User: The target is a type II toxin-antitoxin system RelE/ParE family toxin from Gordonia malaquae: MDPGDWQIVLSDEVDRWWGTLSPADTDRARVAINRLRTLGPRLRMPHSRQLSHSLWELRFRCDNAHQRINYTIDADRRIVTLTRFRKQRNNERNEVRRAQGALTRFQEGEHR

The starting antibody Fv is: VH: EVQLQQSGPELVQPGASVKISCKTSGYTFIYAYMHWVKQSHGKSLEWIGGILPLNGRTSYKQSFKDKATLTVDKSSSTAYMELNSLTSEDSAVYYCATIIESYWGQGTLVTVSA VL: DILLTQSPAILSVSPGERVSFSCRASQSEDVIMHWFQQRINGSPRLLIEYTDELASGIPSRFSGSGSGTDFTLTINSVESEDIADYYCQQSEKDTYTFGSGTKLEIK

Modelled complex:
């Protein structure tokens, strides 16, 4: 394993969504995930945006939409995905709130 | 290091079937479509189809729907393509690939002869 | 299915020359265009992704451009190692298409 690479863990929500993608859209999503795997916390706009201290947003296009995957950075070069949504006109606030809730549940879990 | 290692060349008779394997290592097998591509001598690349190991979902080019069957074995990180009812028009090199990441197998030559 | 027409079939140039490869798609909606190089006896190698993004490890003399139905791969200054076949490739939801290819020859 390249010591520069980050481990990406897909949440149940992201995993289920992943399985619905066409071949072409799976490839598009893999490109986005590969950028995150290679760069980790160094990934910047337009591909990633930090939303809060421990919450980031991976940004990419696939399935005829602007997709967002929210994630947090954990110990041991591990990136944990939380939620996924399709960007729509007025849904970002609610989706960021949902991602924060998922982050809180992850942090309260038995991941020590 | 990512590797896609294909099974060796096949010489077969018309009407037979052949099953080509593609053993992978160095990446997360279940989240990437494994694609299969045909290249006849001196000709362009032709996409056959792809399979997502996560759930076995397949997609095929229309002309290959009755010719090729794609499967995977998740425990061994190996993808397979079976070609049935072979004719001389099926003689080609066949590649497995994760097309966008540019990981390609070395190719498997299939020769169909009487 | 989308059809990809590459022209010309053969380009013959001298070292150091600028060369451009043409690829025309039969439709423009939702087309993701990539460019591949295939050297003799080799597997295809990704050069350009998403029309104009240089793939990892590819020399900067390669570039891509295009919009609508017309896409171009350019080598700014051809080198002898660039002798190869070049393919455009796109995907439409559940299917993939490669272009017919353009062979680059060096005089």
């Amino acid at each position: 394993m390249d010591p520069g690479d980050w481990q990406i863990v897909l949440s149940d929500e992201v995993d289920r969504w992943w399985g619905t993608l066409s071949p072409a859209d799976t490839d598009r999503a893999r490109v986005a995930i590969n950028r995150l795997r290679t760069l980790g916390p160094r990934l910047r706009m337009p591909h990633s945006r930090q939303l809060s201290h421990s919450l980031w947003e991976l940004r990419f296009r696939c399935d005829n939409a602007h997709q967002r995957i929210n994630y947090t950075i954990d110990a041991d070069r591990r990136i944990v995905t939380l939620t996924r949504f399709r960007k729509q006109r007025n849904n970002e606030r609610n989706e960021v709130r949902r991602a924060q809730g998922a982050l809180t549940r992850f942090q309260e879990g038995e991941h020590r | 290091e990512v590797q896609l290692q294909q099974s060796g060349p096949e010489l077969v008779q018309p009407g037979a079937s052949v099953k080509i394997s593609c053993k992978t290592s160095g990446y997360t097998f279940i989240y990437a479509y494994m694609h299969w591509v045909k290249q006849s001598h001196g000709k362009s690349l032709e996409w056959i189809g792809g399979i997502l190991p996560l759930n076995g979902r397949t997609s095929y080019k229309q002309s290959f729907k009755d010719k090729a069957t794609l499967t995977v074995d998740k425990s061994s990180s190996t993808a397979y393509m079976e070609l049935n009812s072979l004719t001389s028009e099926d003689s080609a090199v066949y590649y497995c690939a994760t097309i966008i990441e540019s990981y390609w197998g070395q190719g498997t030559l299939v020769t169909v002869s009487a | 299915d989308i059809l990809l027409t590459q022209s010309p079939a053969i380009l013959s140039v001298s070292p150091g020359e600028r060369v451009s490869f043409s690829c025309r798609a039969s439709q423009s909606e939702d087309v993701i265009m990539h460019w591949f190089q295939q050297r003799i006896n080799g597997s295809p190698r990704l050069l350009i992704e998403y029309t104009d993004e240089l793939a990892s490890g590819i020399p900067s003399r390669f570039s891509g451009s295009g919009s609508g139905t017309d896409f171009t791969l350019t080598i700014n200054s051809v080198e002898s190692e660039d002798i190869a076949d070049y393919y455009c490739q796109q995907s439409e939801k559940d299917t993939y298409t490669f272009g017919s290819g353009t062979k680059l020859e060096i005089k």

Where do they meet?

Expert: Mainly along a helical stretch of the target, from Asp15 to Asn34. Heavy Tyr31 lies against Trp18, heavy Tyr33 and light Tyr96 flank Pro23, and heavy Glu101 pairs with Arg30. The structures are predictions, and every binding outcome is computed from their interfaces, not measured.

Antibody residues are marked heavy or light and numbered sequentially along each chain; unmarked residues are the target's.

User: What does heavy Y33H do in the first step?

Expert: It is predicted to weaken binding greatly. Heavy Tyr33, in CDR-H1, covers Ser22, Pro23 and Thr26, whereas histidine yields no reliable bound model. Its smaller, more polar ring may cover this patch poorly.

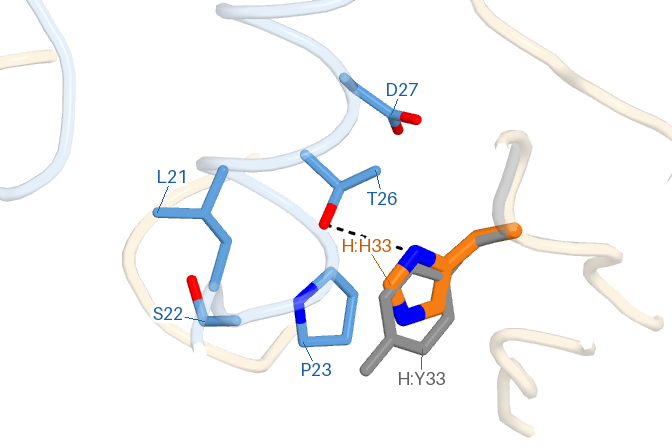
Heavy Y33H near target Ser22, Pro23 and Thr26, with the old side chain gray, the new one orange and target residues blue. Throughout, dashed lines are the polar contacts of just the one model drawn; a bond that most other predictions lack is treated as absent in the text.

User: And heavy L54S with heavy I100V?

Expert: Predicted binding weakens sharply. Heavy Leu54 grazes Asp15, Trp18 and Gly19, and heavy Ile100, in CDR-H3, rests against Asp27 and Val31. Both substitutions remove nonpolar surface, but the variant cannot be placed reliably and either could be responsible.

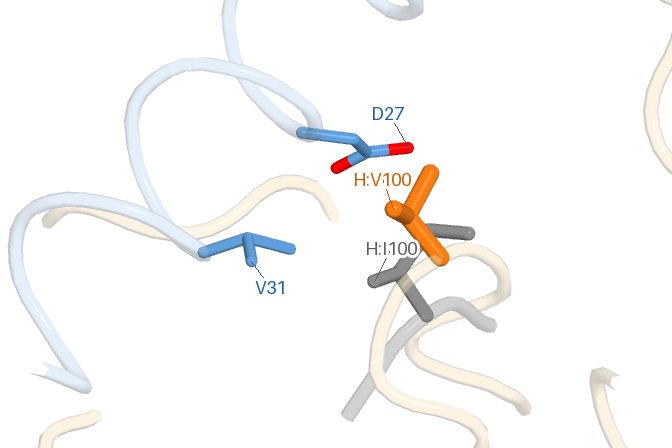
Heavy I100V near target Asp27 and Val31.

User: What about heavy Y27R and heavy A32D, both in CDR-H1?

Expert: The pair is predicted to strengthen binding and becomes the current lead. Heavy Ala32 merely lies against Arg30, while aspartate forms a salt bridge with it. Heavy Tyr27 only skims Arg30, and its replacement sits near the similarly charged Arg37. The salt bridge is the likelier benefit, though neither substitution is tested alone.

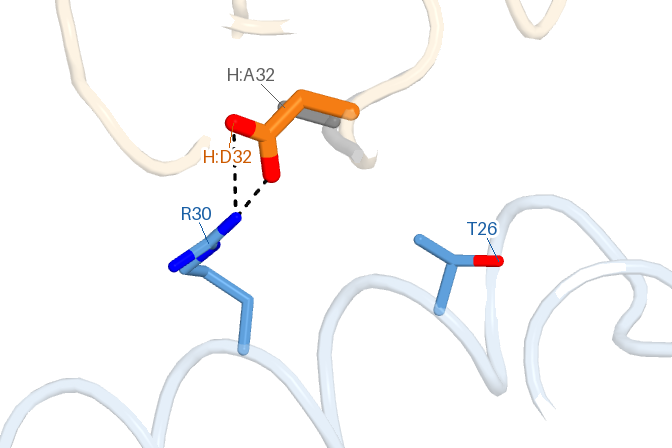
Heavy A32D near target Thr26 and Arg30.

User: How does heavy R57Y fare with light D30N?

Expert: Much weaker binding is predicted. Heavy Arg57, in CDR-H2, hydrogen-bonds to the Leu21 backbone, and light Asp30 brushes Arg28 and Asn64. No dependable complex emerges. Losing arginine's flexible reach may matter, as may removing an acid near Arg28.

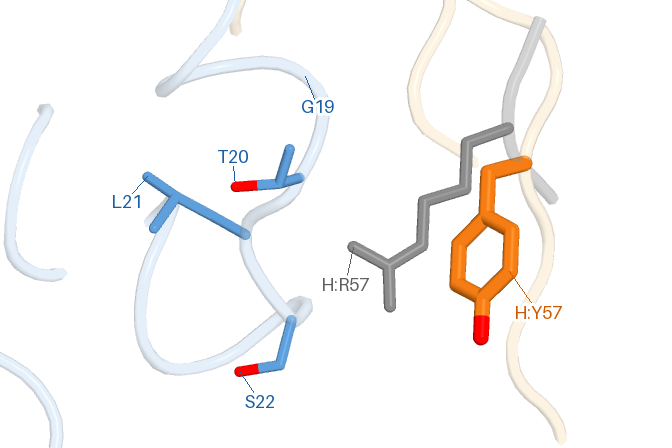
Heavy R57Y near target Gly19, Thr20, Leu21 and Ser22.

User: What happens with heavy Y31H and light D94N?

Expert: Predicted binding is essentially unchanged, so the current lead stays. Like tyrosine, heavy His31 touches Leu10 and Trp18 and hydrogen-bonds to Asp15 and, through the backbone, Trp18. Light Asn94 sits more loosely against Pro23 than aspartate does. The preserved hydrogen bonds may explain the tolerance.

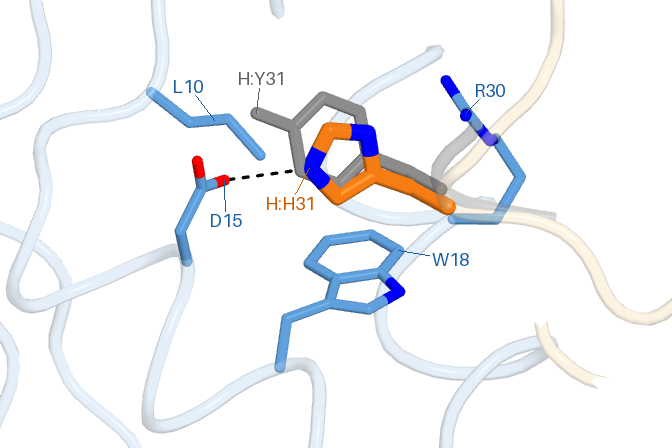
Heavy Y31H near target Leu10, Asp15 and Trp18.

User: Suppose heavy Y33H is paired with light Y50P.

Expert: That is predicted to weaken binding, and neither is kept. Heavy His33 hydrogen-bonds to Thr26 but gives up tyrosine's contact with Ser22 and bond to the Leu21 backbone. Light Pro50, in CDR-L2, hardly reaches Val31, which tyrosine covers. Both plausibly leave the interface less filled.

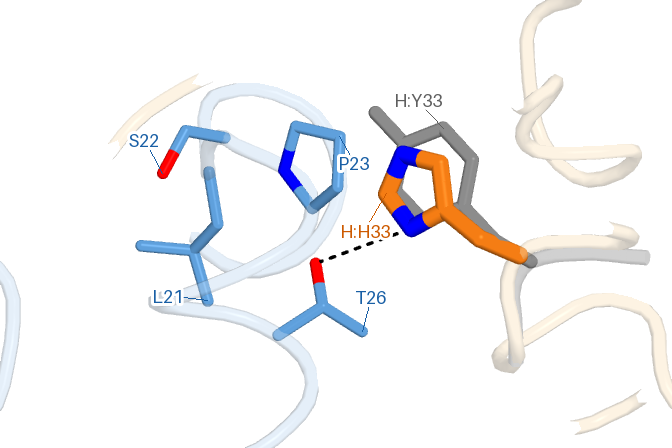
Heavy Y33H near target Leu21, Ser22, Pro23 and Thr26.

User: And heavy N55Y alone?

Expert: The prediction is for weaker binding. Heavy Asn55 hydrogen-bonds to the Gly19 backbone; tyrosine instead leans on Gly19 and bonds to Asp15. Heavy Arg57 and light Lys93 also lose their bonds to the Leu21 and Ala24 backbones, suggesting that the bulky ring shifts the fit.

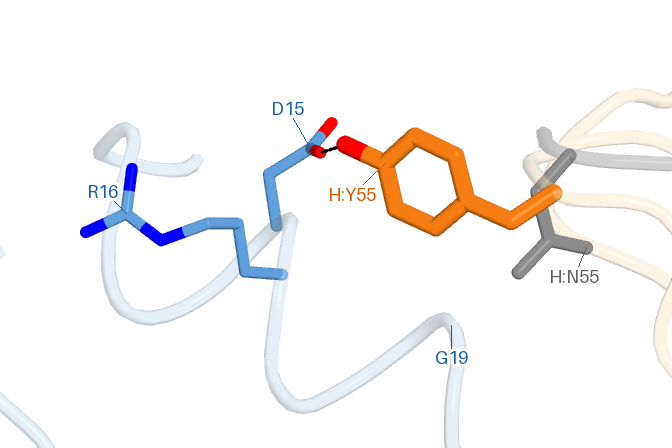
Heavy N55Y near target Asp15, Arg16 and Gly19.

User: What follows from heavy L54Y with light K93I?

Expert: Binding is predicted to weaken substantially. In the current lead, heavy Leu54 meets Asp15 and Trp18, while light Lys93, in CDR-L3, makes backbone hydrogen bonds with Ser22 and Ala24. The variant has no trustworthy bound model. Tyrosine may crowd the helix, or isoleucine may suit the acidic surroundings of Asp25 and Asp63 poorly.

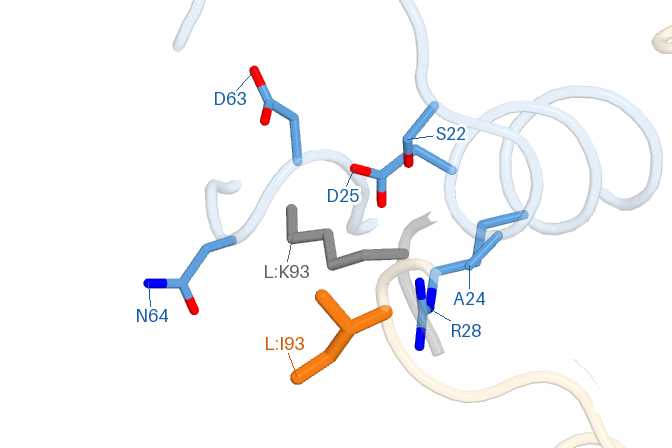
Light K93I near target Ser22, Ala24, Asp25 and Asp63.

User: What does heavy Y33W do?

Expert: This substitution is predicted to strengthen binding, giving a new current lead. Tryptophan still covers Ser22, Pro23 and Thr26, but hydrogen-bonds to Thr26 instead of the Leu21 backbone. Heavy Arg57 also gains a bond to the Gly19 backbone. Since histidine can reach Thr26 too, the broader ring probably matters beyond that bond.

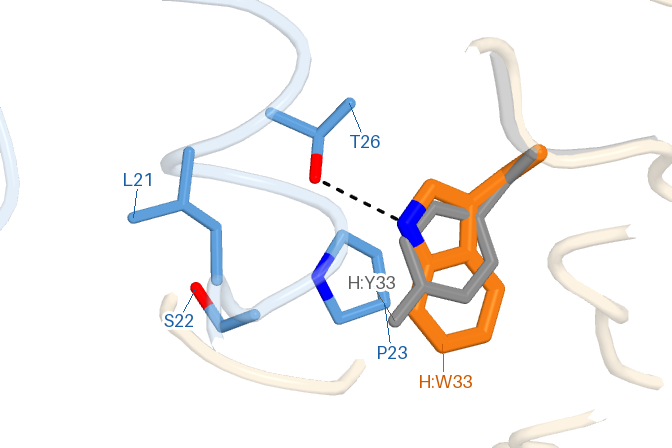
Heavy Y33W near target Ser22, Pro23 and Thr26.

User: How about heavy R57K with light D94S?

Expert: Together they are predicted to weaken binding. Heavy Arg57 lies along Thr20 and bonds to the Gly19 and Leu21 backbones, whereas lysine bonds only to the Thr20 backbone. Light Ser94 loosens the contact with Pro23. Arginine's branched tip may span backbone oxygens in a way lysine cannot.

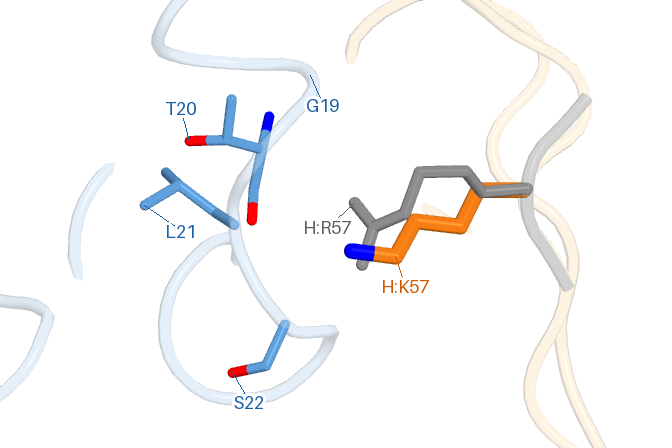
Heavy R57K near target Gly19, Thr20 and Leu21.

User: And heavy R57K with heavy F29I?

Expert: Predicted binding again weakens. Lysine makes the same trade of backbone bonds, and heavy Leu54 loses contact with Trp18. Neither residue at heavy position 29 consistently touches the target. The repeated pattern points toward lysine, although an indirect effect on CDR-H1 remains possible.

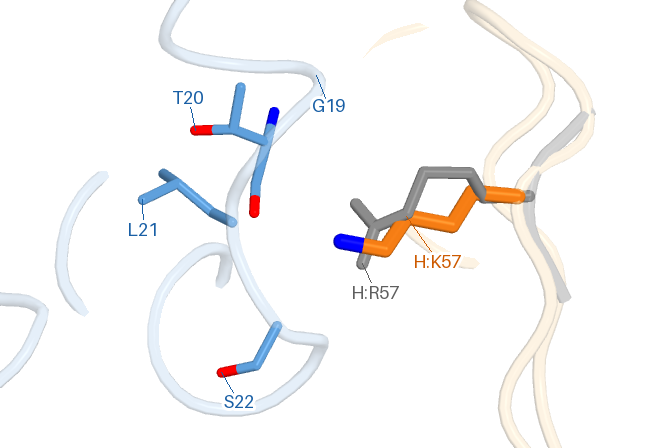
Heavy R57K near target Gly19, Thr20, Leu21 and Ser22.

User: What if heavy R27Y accompanies light D94S?

Expert: The combination is predicted to weaken binding. Restoring heavy Tyr27 removes the positive charge near Arg37 but adds no lasting contact, and light Ser94 only skims Ser22 and Pro23. Elsewhere, heavy Glu101 loses its salt bridge and packing with Arg30, and light Tyr96 its bond to the Pro23 backbone. Which substitution causes this is unclear.

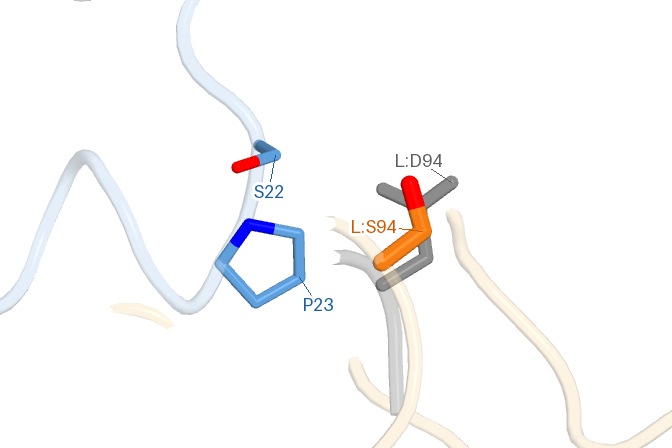
Light D94S near target Ser22 and Pro23.

User: What comes of heavy W33F with heavy H35I?

Expert: A large weakening of binding is predicted. Heavy Phe33 covers the same residues as tryptophan but cannot hydrogen-bond to Thr26, and heavy Ile35 loses histidine's faint contact with Pro23. Light Lys93 also loses its backbone bond with Ala24. Removing both polar ring groups may contribute.

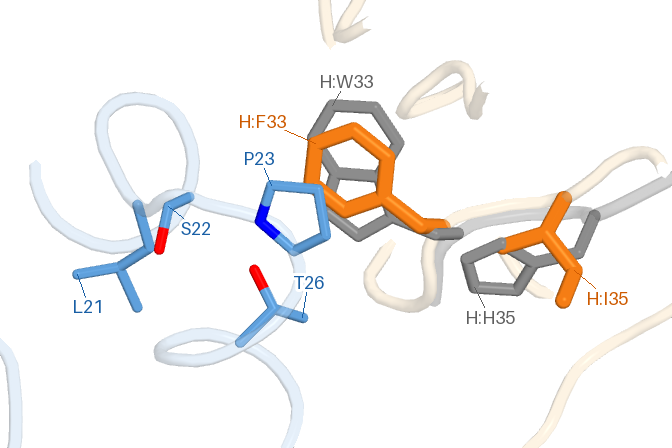
Heavy W33F and H35I near target Ser22, Pro23 and Thr26.

User: And heavy L52I with light Y96H?

Expert: These are predicted to weaken binding severely. Light Tyr96, in CDR-L3, rests on Pro23 and hydrogen-bonds to its backbone and to Asp27; the shorter histidine scarcely reaches either. Heavy position 52 just swaps a marginal contact with Gly19 for one with Trp18, so losing tyrosine is the likelier cause.

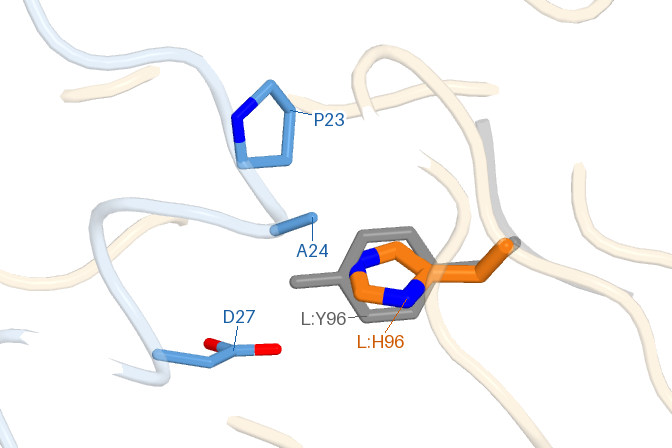
Light Y96H near target Pro23, Ala24 and Asp27.

User: What about light I32A with light D94S?

Expert: This step is predicted to strengthen binding and becomes the current lead. Light Ala32, in CDR-L1, largely gives up isoleucine's contact with Arg28, light Ser94 keeps aspartate's contact with Pro23, and light Tyr96 gains a bond to the Ala24 backbone. However, heavy Glu101 loses its Arg30 salt bridge and light Tyr50 leaves Val31. Less bulk may let the light chain settle differently, but the contacts do not fully explain the gain, and serine also appears in variants that fare worse.

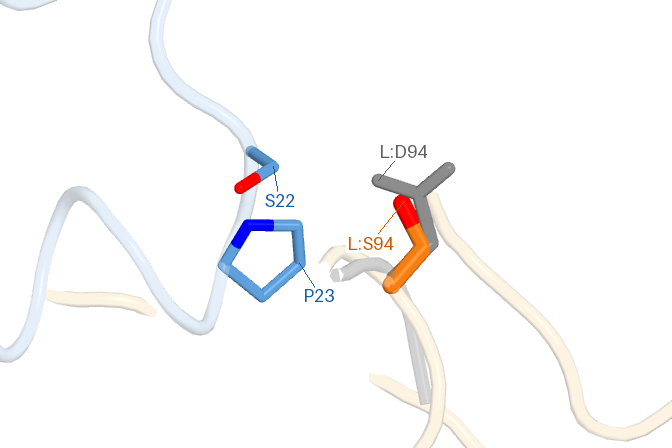
Light D94S near target Ser22 and Pro23.

User: Which design is best overall?

Expert: The current lead, which carries heavy Y27R, A32D and Y33W plus light I32A and D94S. It has a confidently modelled interface and is predicted to bind far more strongly than the start: VH: EVQLQQSGPELVQPGASVKISCKTSGRTFIYDWMHWVKQSHGKSLEWIGGILPLNGRTSYKQSFKDKATLTVDKSSSTAYMELNSLTSEDSAVYYCATIIESYWGQGTLVTVSA VL: DILLTQSPAILSVSPGERVSFSCRASQSEDVAMHWFQQRINGSPRLLIEYTDELASGIPSRFSGSGSGTDFTLTINSVESEDIADYYCQQSEKSTYTFGSGTKLEIK

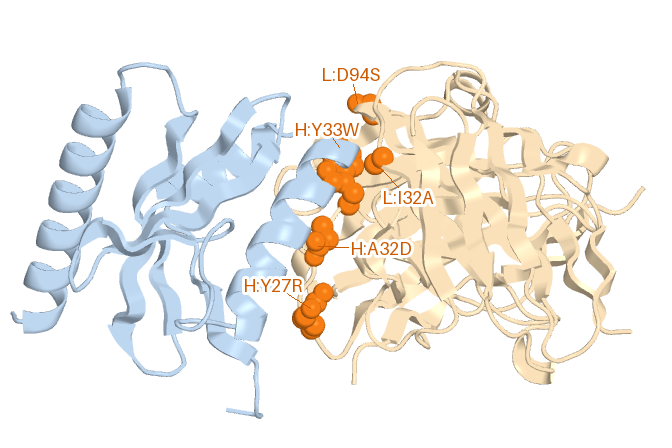
The final complex, with the target pale blue, the binder pale orange and side chains differing from the start as orange spheres.

User: What does this target want from a binder?

Expert: The predictions favor broad, hydrogen-bonding aromatics around Pro23: heavy Trp33 reaching Thr26 and light Tyr96 reaching Asp27. They favor complementary charges, with heavy Asp32 facing Arg30 and light Lys93 facing Asp25 and Asp63. The backbone from Gly19 to Leu21 appears to suit the donors heavy Asn55 and Arg57. Heavy position 31 accepts tyrosine or histidine beside Asp15 and Trp18, and small residues work together at light positions 32 and 94.

The clearest things to avoid are histidine at heavy position 33 and tyrosine at heavy position 55. Replacing heavy Leu54, Arg57 or Ile100, or light Tyr50, Lys93 or Tyr96, also looks unfavorable, though that evidence comes only from paired substitutions.